The starting design is an antibody Fv against YahA. Its heavy chain lies across a strand, a loop and a helix of the target, while its light chain wraps around a neighbouring turn.

Target: MSKEIAVEILNQLGGNKFITMTGAKNFVWLENGGLIFKLPSNFACNGINLVKIELDPSDTYNVEFFKSRGTSLKSIASYTMIYCDQLQDIFTETTGLYTYL

Starting design: VH: QVQLVQSGAEVKKPGASVKVSCKASGYTSRVNNVHWVRQAPGQGLEWMGRIIYRKGTAKYAPRLQDRVTMTRDTSTSTVYMELSSLRSEDTAVYYCAREIIGPYDRDEYWGQGTTVTVSS VL: DVVMTQSPLSLPVTLGQPASISCKSSQSLLNKNGHIYVNWFQQRPGQSPRRLIYELSKRASGVPDRFSGSGSGTDFTLKISRVEAEDVGVYYCMQESQGLATFGQGTRLEIK

A model of the two together, with the target as the first chain:
């Protein structure tokens, strides 16, 4: 159930193509439905290296972008009410990383 | 800053179709949704549906889904709402609203409205 | 489907006094993440609608702080702490769920 939600989020981001294009790694699924993953150092804008995507009961996503360094965690951008077919666009607009050619 | 300009008023006969346009001017490169809302004379607001601008995918109010189609043309920054099989109760002002999605907040812009009159 | 019911439908108010508009949903809008996606809109005479409040209590950009939203599961309130002449118009609540939205029937605010 929760793992299936995380897999669906990854598929909506572009699956293996997303991983290849962005270098996304260290995927963790959330108990209440969601996906966390890291980005390589200096790939994304504004030092973003950690992304959290949470399925909301409204059938939308809450999406948050962080700069994580040691024990420090800084929120860089936070979005609510994101539709599934906007995930790639929000990711690209926020990180500067394309998810497909 | 962002302005939405809708097409002009329309008079239609029952059974016809109408296609209303909504063009954005100004800076619109951000992720956005466009909603269509109508208001019959002396009545409240009715949500018709929304289109995800960059993908072109739409979701419609169940009551209208068999008759409404929303499309967009990214080259002209324009969205369209088409309503078919018109009835007298479709007489209304039709508004577009563009929701611009940013980190931590959202900006929203409304068109001026388009009057559609359906009469015999 | 979710029905949004407003009261009162007509609200005469004295300038400078507070105003309160109620909206009730046919089912609870509180989700498991603690979010309530209830919005309030203002439509001034002869104008297009304008969003005032989103996500229950967040003010939209440029909206004065005399407007506030609150509520719980099925009961929601828009408050205007001190009514000004420019506040005349019709106010609508709206809920969002599953990619759909529904408006309340509206409340006409008038100055006595």
């Amino acid at each position: 159930m929760s793992k299936e939600i995380a897999v669906e989020i990854l598929n909506q981001l572009g699956g293996n193509k997303f991983i290849t294009m962005t270098g996304a790694k260290n995927f963790v699924w959330l108990e209440n439905g969601g996906l966390i993953f890291k980005l390589p150092s200096n790939f994304a804008c504004n030092g973003i290296n950690l992304v959290k995507i949470e399925l909301d009961p409204s059938d939308t996503y809450n999406v948050e972008f962080f700069k994580s360094r040691g024990t420090s965690l800084k929120s860089i951008a936070s979005y609510t009410m994101i539709y599934c077919d906007q995930l790639q666009d929000i990711f690209t607009e926020t990180t500067g990383l394309y998810t497909y050619l | 800053q962002v302005q939405l300009v809708q097409s002009g008023a329309e008079v239609k006969k029952p059974g016809a179709s109408v296609k209303v346009s909504c063009k954005a001017s100004g800076y619109t490169s951000r992720v956005n949704n466009v909603h269509w809302v109508r208001q019959a004379p002396g009545q409240g607001l009715e949500w018709m549906g929304r289109i995800i601008y960059r993908k072109g995918t739409a979701k419609y109010a169940p009551r209208l889904q068999d008759r409404v189609t929303m499309t967009r043309d990214t080259s002209t920054s324009t969205v369209y709402m088409e309503l078919s099989s018109l009835r007298s109760e479709d007489t209304a002002v039709y508004y577009c609203a563009r929701e611009i999605i940013g980190p931590y907040d959202r900006d929203e812009y409304w068109g001026q409205g388009t009057t559609v009159t359906v009469s015999s | 489907d979710v029905v949004m019911t407003q009261s009162p439908l007509s609200l005469p108010v004295t300038l400078g006094q507070p105003a309160s508009i109620s909206c009730k949903s046919s089912q609870s809008l509180l989700n498991k993440n603690g979010h309530i996606y209830v919005n309030w809109f203002q439509q001034r005479p002869g104008q297009s609608p304008r969003r005032l409040i989103y996500e229950l209590s967040k003010r939209a950009s440029g909206v004065p702080d005399r407007f506030s939203g609150s509520g719980s599961g099925t009961d929601f309130t828009l408050k205007i702490s001190r009514v000004e002449a420019e506040d005349v118009g019709v106010y609508y609540c709206m809920q969002e769920s599953q990619g759909l939205a529904t408006f309340g029937q509206g409340t006409r605010l008038e100055i006595k």

Heavy CDR1 and CDR2 face the target from Tyr83 to Glu93, heavy CDR3 follows Ser75 to Ile82, and the light chain covers Asp56 to Ser58 along with Thr80 and Met81. Numbering is sequential within each chain, and residues not marked heavy or light belong to YahA. All structures and outcomes here are computed predictions, with no experiment behind them.

## Variant 1

Heavy Pro103→Leu + light Asn31→Leu + light Tyr37→His alters both chains. The proline rests on target Ala77 and Tyr79, and both light residues hydrogen-bond to Asp56. As a result of these substitutions, much of the predicted affinity is lost. No reliable pose emerges, so the cause stays open, and the starting design remains the incumbent.

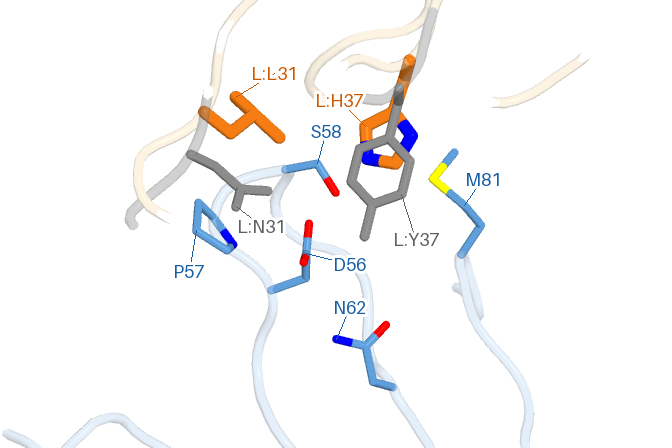
Light Tyr37→His and light Asn31→Leu near target Asp56, Pro57 and Met81, with old side chains gray, new ones orange and target residues blue. These views use one predicted model apiece and draw its polar contacts as dashes; only those that persist from model to model count as bonds in the text.

## Variant 2

Heavy Tyr104→Phe removes a hydroxyl. The tyrosine lies along target Ile76 to Ser78, hydrogen-bonding to Ser75 and pairing backbones with Ser78. With this substitution, recognition is expected to deteriorate. Phenylalanine keeps only the packing against Ile76 and Ala77, which suggests that the hydroxyl helps hold the loop to the strand in this design.

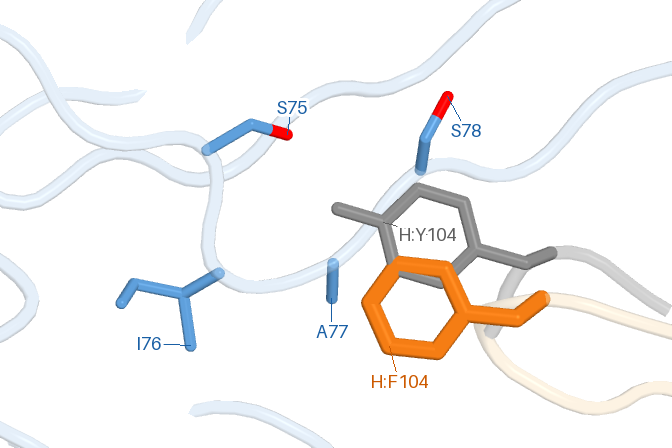
Heavy Tyr104→Phe beside target Ser75 to Ser78.

## Variant 3

Heavy Arg50→Val + heavy Lys55→Tyr + heavy Arg106→His replaces residues that contact target Tyr83, Asp85 and the Thr80–Met81 backbone, respectively. The variant shows reduced binding in the prediction. Its placement is uncertain, though removing positive charge plausibly suits this acidic surface poorly.

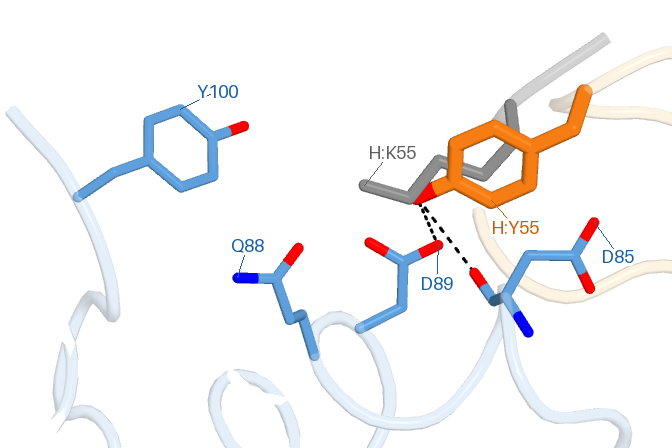
Heavy Lys55→Tyr near target Asp85, Gln88 and Asp89.

## Variant 4

Light Asn31→Tyr puts a ring where an amide hydrogen-bonds to target Asp56 and touches Pro57. The substitution has essentially no effect on predicted binding, and the incumbent stays. Tyrosine still meets Pro57, but the Asp56 bond goes, as does the bond from light Asn33 to the Leu55 backbone. These bonds appear dispensable, unless the ring makes up for them.

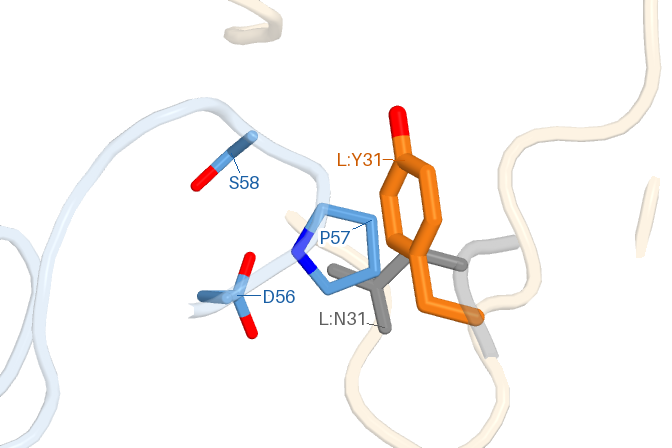
Light Asn31→Tyr beside target Asp56, Pro57 and Ser58.

## Variant 5

Next comes heavy Asn33→Tyr + light Asn31→Arg + light Asn33→Arg. The heavy asparagine touches target Tyr83 and hydrogen-bonds to Gln86, while both light asparagines bond to Asp56. Modelled binding trails the incumbent's by a wide margin, with no dependable pose. Arginine might seem a natural partner for aspartate, but these much larger side chains may not fit.

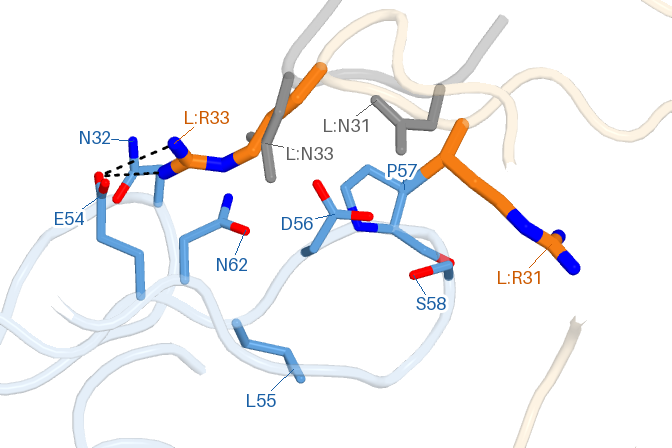
Light Asn33→Arg and light Asn31→Arg near target Glu54, Asp56 and Pro57.

## Variant 6

Heavy Asn33→Glu + heavy Pro103→Asn + light Asn31→Gln changes partners of target Gln86, Tyr79 and Asp56, respectively. Computed affinity falls sharply as a result. The complex cannot be placed with confidence, so added negative charge and a looser heavy CDR3 are only possible explanations.

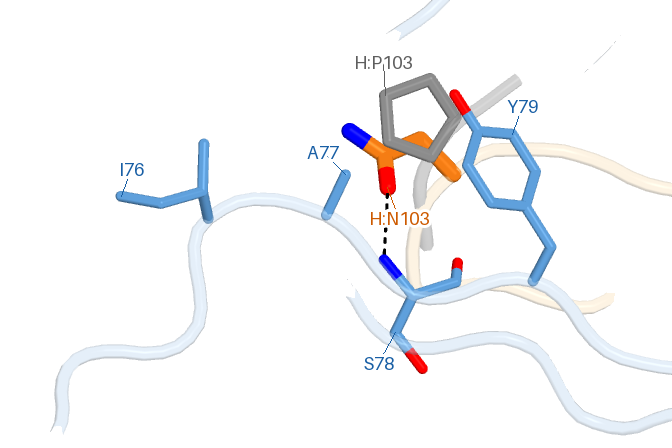
Heavy Pro103→Asn beside target Ile76 to Tyr79.

## Variant 7

In heavy Arg50→Asp + heavy Ile52→Val + heavy Arg106→His, the first two original residues lean on target Tyr83, and the third hydrogen-bonds to the Thr80–Met81 backbone. With these changes, recognition is predicted to deteriorate.

Aspartate and valine both keep contact with Tyr83, and the aspartate adds a hydrogen bond to it. Histidine finds no lasting partner, however, and packing elsewhere against Ile76, Tyr79 and Asp89 disappears. Losing the long reach of heavy Arg106 probably contributes, though this variant does not isolate it.

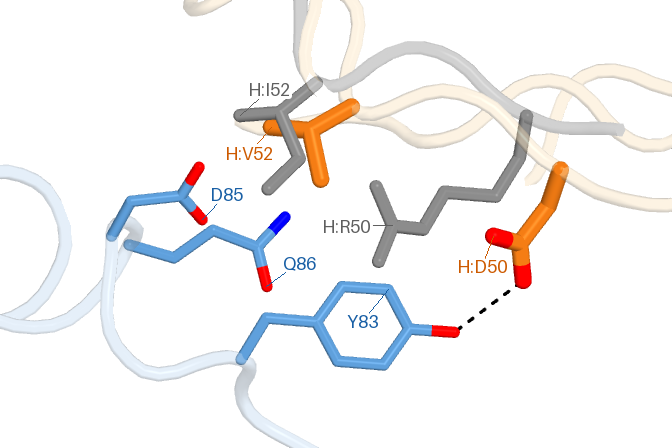
Heavy Ile52→Val and heavy Arg50→Asp near target Tyr83, Asp85 and Gln86.

## Variant 8

Heavy Arg30→Ile replaces a side chain lying against target Glu93. The variant shows reduced binding in the model. Isoleucine contacts Asp89 instead, and a hydrophobic group likely complements this acidic helix less well than a positive one.

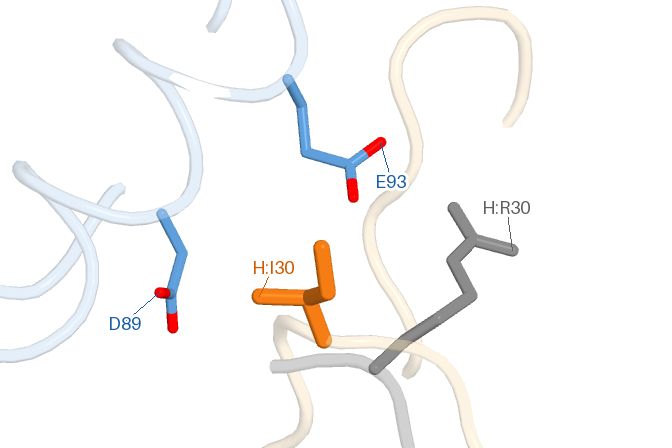
Heavy Arg30→Ile near target Asp89 and Glu93, with the old binder superposed on the new pose.

## Variant 9

Heavy Arg106→Tyr changes only the residue that hydrogen-bonds to the backbone of target Thr80 and Met81. It weakens predicted binding. There is no trustworthy pose to inspect, but tyrosine, like histidine, probably cannot mimic a flexible arginine donating bonds to backbone carbonyls.

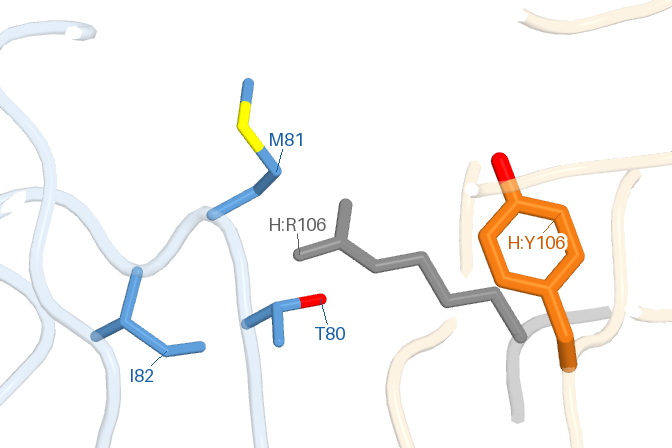
Heavy Arg106→Tyr beside target Thr80, Met81 and Ile82.

## Variant 10

Light Asn31→Ser + light Lys32→Arg + light Ser97→Asn surrounds the target's turn. The original asparagine bonds to Asp56, the lysine bonds to the backbone of target Asn32 and touches Pro57, and the serine grazes Ser58. Predicted binding far surpasses the incumbent's, and all three substitutions carry forward.

Light Arg32 bonds to the backbones of both target Asn32 and Leu55. Light Ser31 has no persistent contact, and light Asn97 only brushes Pro57 and Ser58. Elsewhere, heavy Tyr104 gains a bond to the Ile76 backbone and light Gln98 meets Asp59, while light Asn33 and light Tyr37 lose their bonds to Asp56. A smaller residue beside a more versatile hydrogen-bond donor may let the loop settle differently, but no single substitution can take the credit.

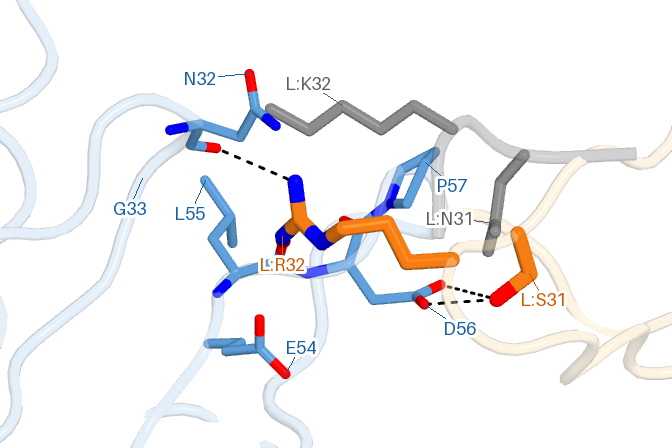
Light Lys32→Arg and light Asn31→Ser near target Asn32, Leu55 and Asp56, with the old binder superposed on the new pose.

## Variant 11

Light Gln98→Lys alters a residue that pairs backbones with target Ser58 and rests against Asp59. It improves predicted binding, making this variant the incumbent. Lysine keeps the same contacts, so they do not explain the gain. General attraction to the acidic turn is a reasonable inference, although no salt bridge appears.

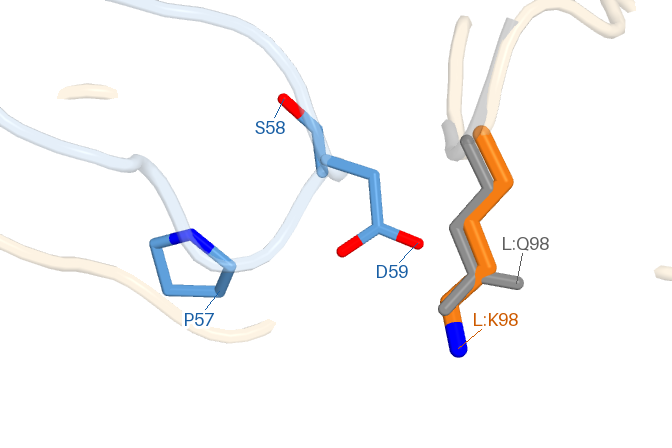
Light Gln98→Lys beside target Pro57, Ser58 and Asp59.

## Variant 12

Heavy Tyr104→Phe + heavy Asp105→Asn + heavy Asp107→Ile reworks CDR3. The tyrosine now hydrogen-bonds along target Ser75 to Ala77, and neither aspartate has a stable target contact. Computed affinity is neither clearly gained nor lost, so the incumbent stays.

Phenylalanine gives up those bonds but keeps its packing and pairs backbones with Ser78. The other new residues remain unengaged. Heavy Lys55 loses a salt bridge to Asp89 and light Arg32 its bond to Leu55, so gains and losses may cancel.

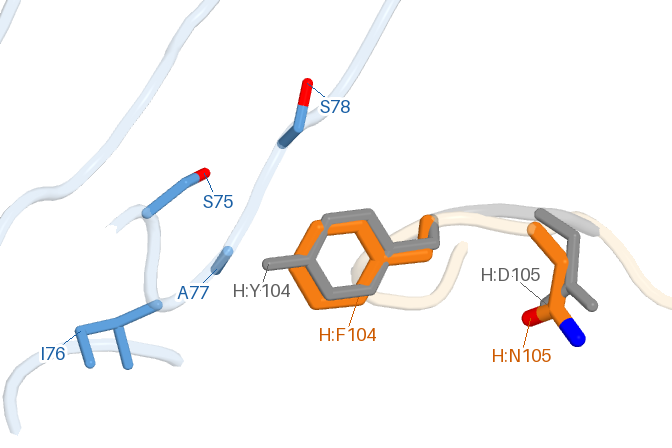
Heavy Tyr104→Phe and heavy Asp105→Asn near target Ser75 to Ser78.

## Variant 13

Heavy Asn32→Asp + heavy Pro103→Asn + heavy Tyr104→Trp replaces a residue skimming target Gln86 and two lying along the Ser75–Tyr79 strand. With this combination, recognition is expected to deteriorate severely.

The new asparagine bonds to the Ile76 and Ser78 backbones, tryptophan contacts Ser75 and pairs backbones with Ser78, and aspartate stays peripheral. However, the ring no longer covers Ile76 and Ala77, and heavy Ile101 leaves Tyr79. Lost packing, lost rigidity or added negative charge could each outweigh the new bonds.

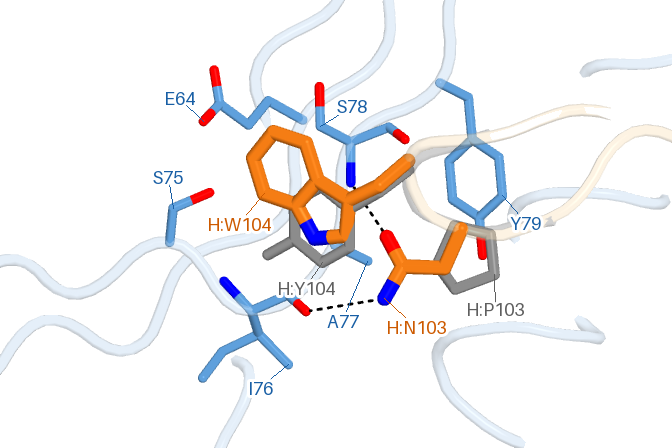
Heavy Tyr104→Trp and heavy Pro103→Asn near target Ser75 to Tyr79.

## Variant 14

Heavy Tyr104→Phe returns alone, now where the tyrosine bonds along target Ser75 to Ala77. Modelled binding resembles that of the incumbent, which is retained. Those bonds go, as does the light Arg32 bond to Leu55, but the ring still covers Ile76 to Ser78. Backbone pairing with Ser78 is gained here and lost in variant 2, which may explain why the same substitution fares differently.

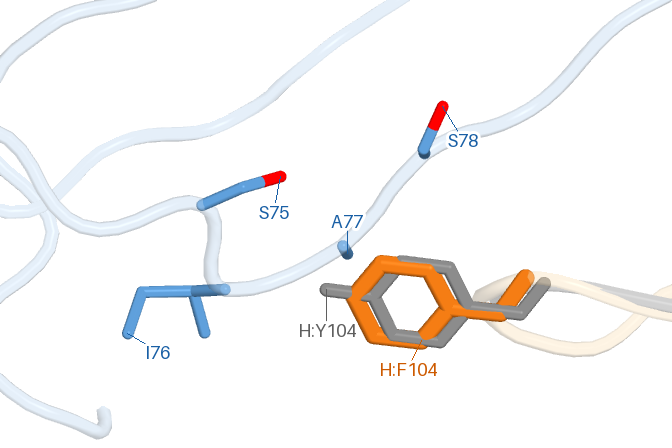
Heavy Tyr104→Phe alongside target Ser75, Ile76, Ala77 and Ser78.

## Variant 15

In heavy Val31→Trp + heavy Ile52→Pro + light Glu55→Ile, the original valine sits against target Asp89 and Ile90, the isoleucine meets Tyr83 and Gln86, and the glutamate hydrogen-bonds to Thr80. The variant shows greatly reduced predicted binding and no convincing pose. Crowding at the helix, a distorted heavy CDR2 and a lost polar contact are all candidates.

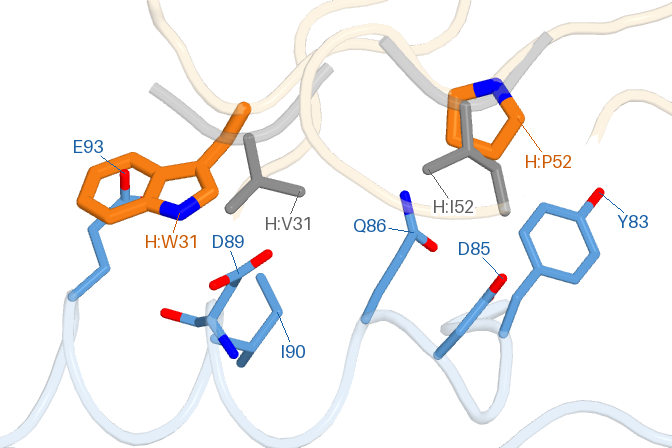
Heavy Val31→Trp and heavy Ile52→Pro near target Tyr83, Gln86 and Ile90, with the variant superposed on the earlier design's pose.

## What YahA wants from a binder

The best design is variant 11, carrying light Asn31→Ser + light Lys32→Arg + light Ser97→Asn + light Gln98→Lys. Its interface is confidently modelled, and it is predicted to bind far better than the start.

Final design: VH: QVQLVQSGAEVKKPGASVKVSCKASGYTSRVNNVHWVRQAPGQGLEWMGRIIYRKGTAKYAPRLQDRVTMTRDTSTSTVYMELSSLRSEDTAVYYCAREIIGPYDRDEYWGQGTTVTVSS VL: DVVMTQSPLSLPVTLGQPASISCKSSQSLLSRNGHIYVNWFQQRPGQSPRRLIYELSKRASGVPDRFSGSGSGTDFTLKISRVEAEDVGVYYCMQENKGLATFGQGTRLEIK

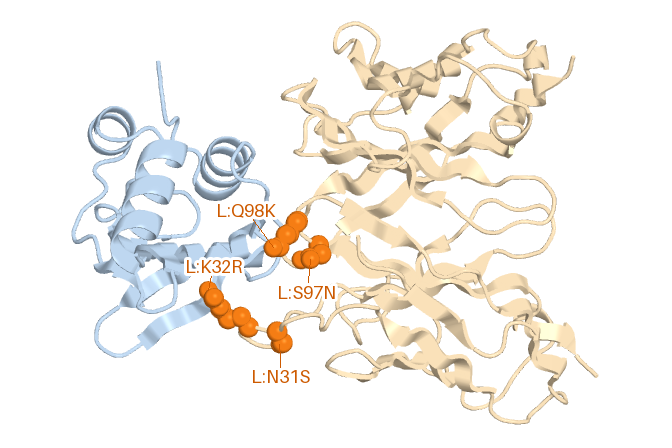
The final complex, with the target pale blue, the binder pale orange and side chains that differ from the start as orange spheres.

The predictions favor positive side chains facing YahA's acidic patches: heavy Arg30 at Glu93 and light Lys98 at Asp59. Heavy Arg54 and heavy Lys55 also form salt bridges to the helix, though neither is tested alone. Exposed target backbone appears to suit arginine, at heavy 106 and at light 32, the latter supported only together with light Ser31 and light Asn97.

Along the strand, the predictions favor keeping heavy Ile101 and heavy Pro103 against Tyr79, with tyrosine at heavy 104. Phenylalanine is tolerated there only with the revised light chain. Hydrogen bonds to Asp56 appear optional.

Avoid trading heavy Arg30 or heavy Arg106 for hydrophobic or aromatic residues. Replacing heavy Pro103, or enlarging heavy Val31 or heavy Asn33, also looks risky, although that evidence comes entirely from combined substitutions.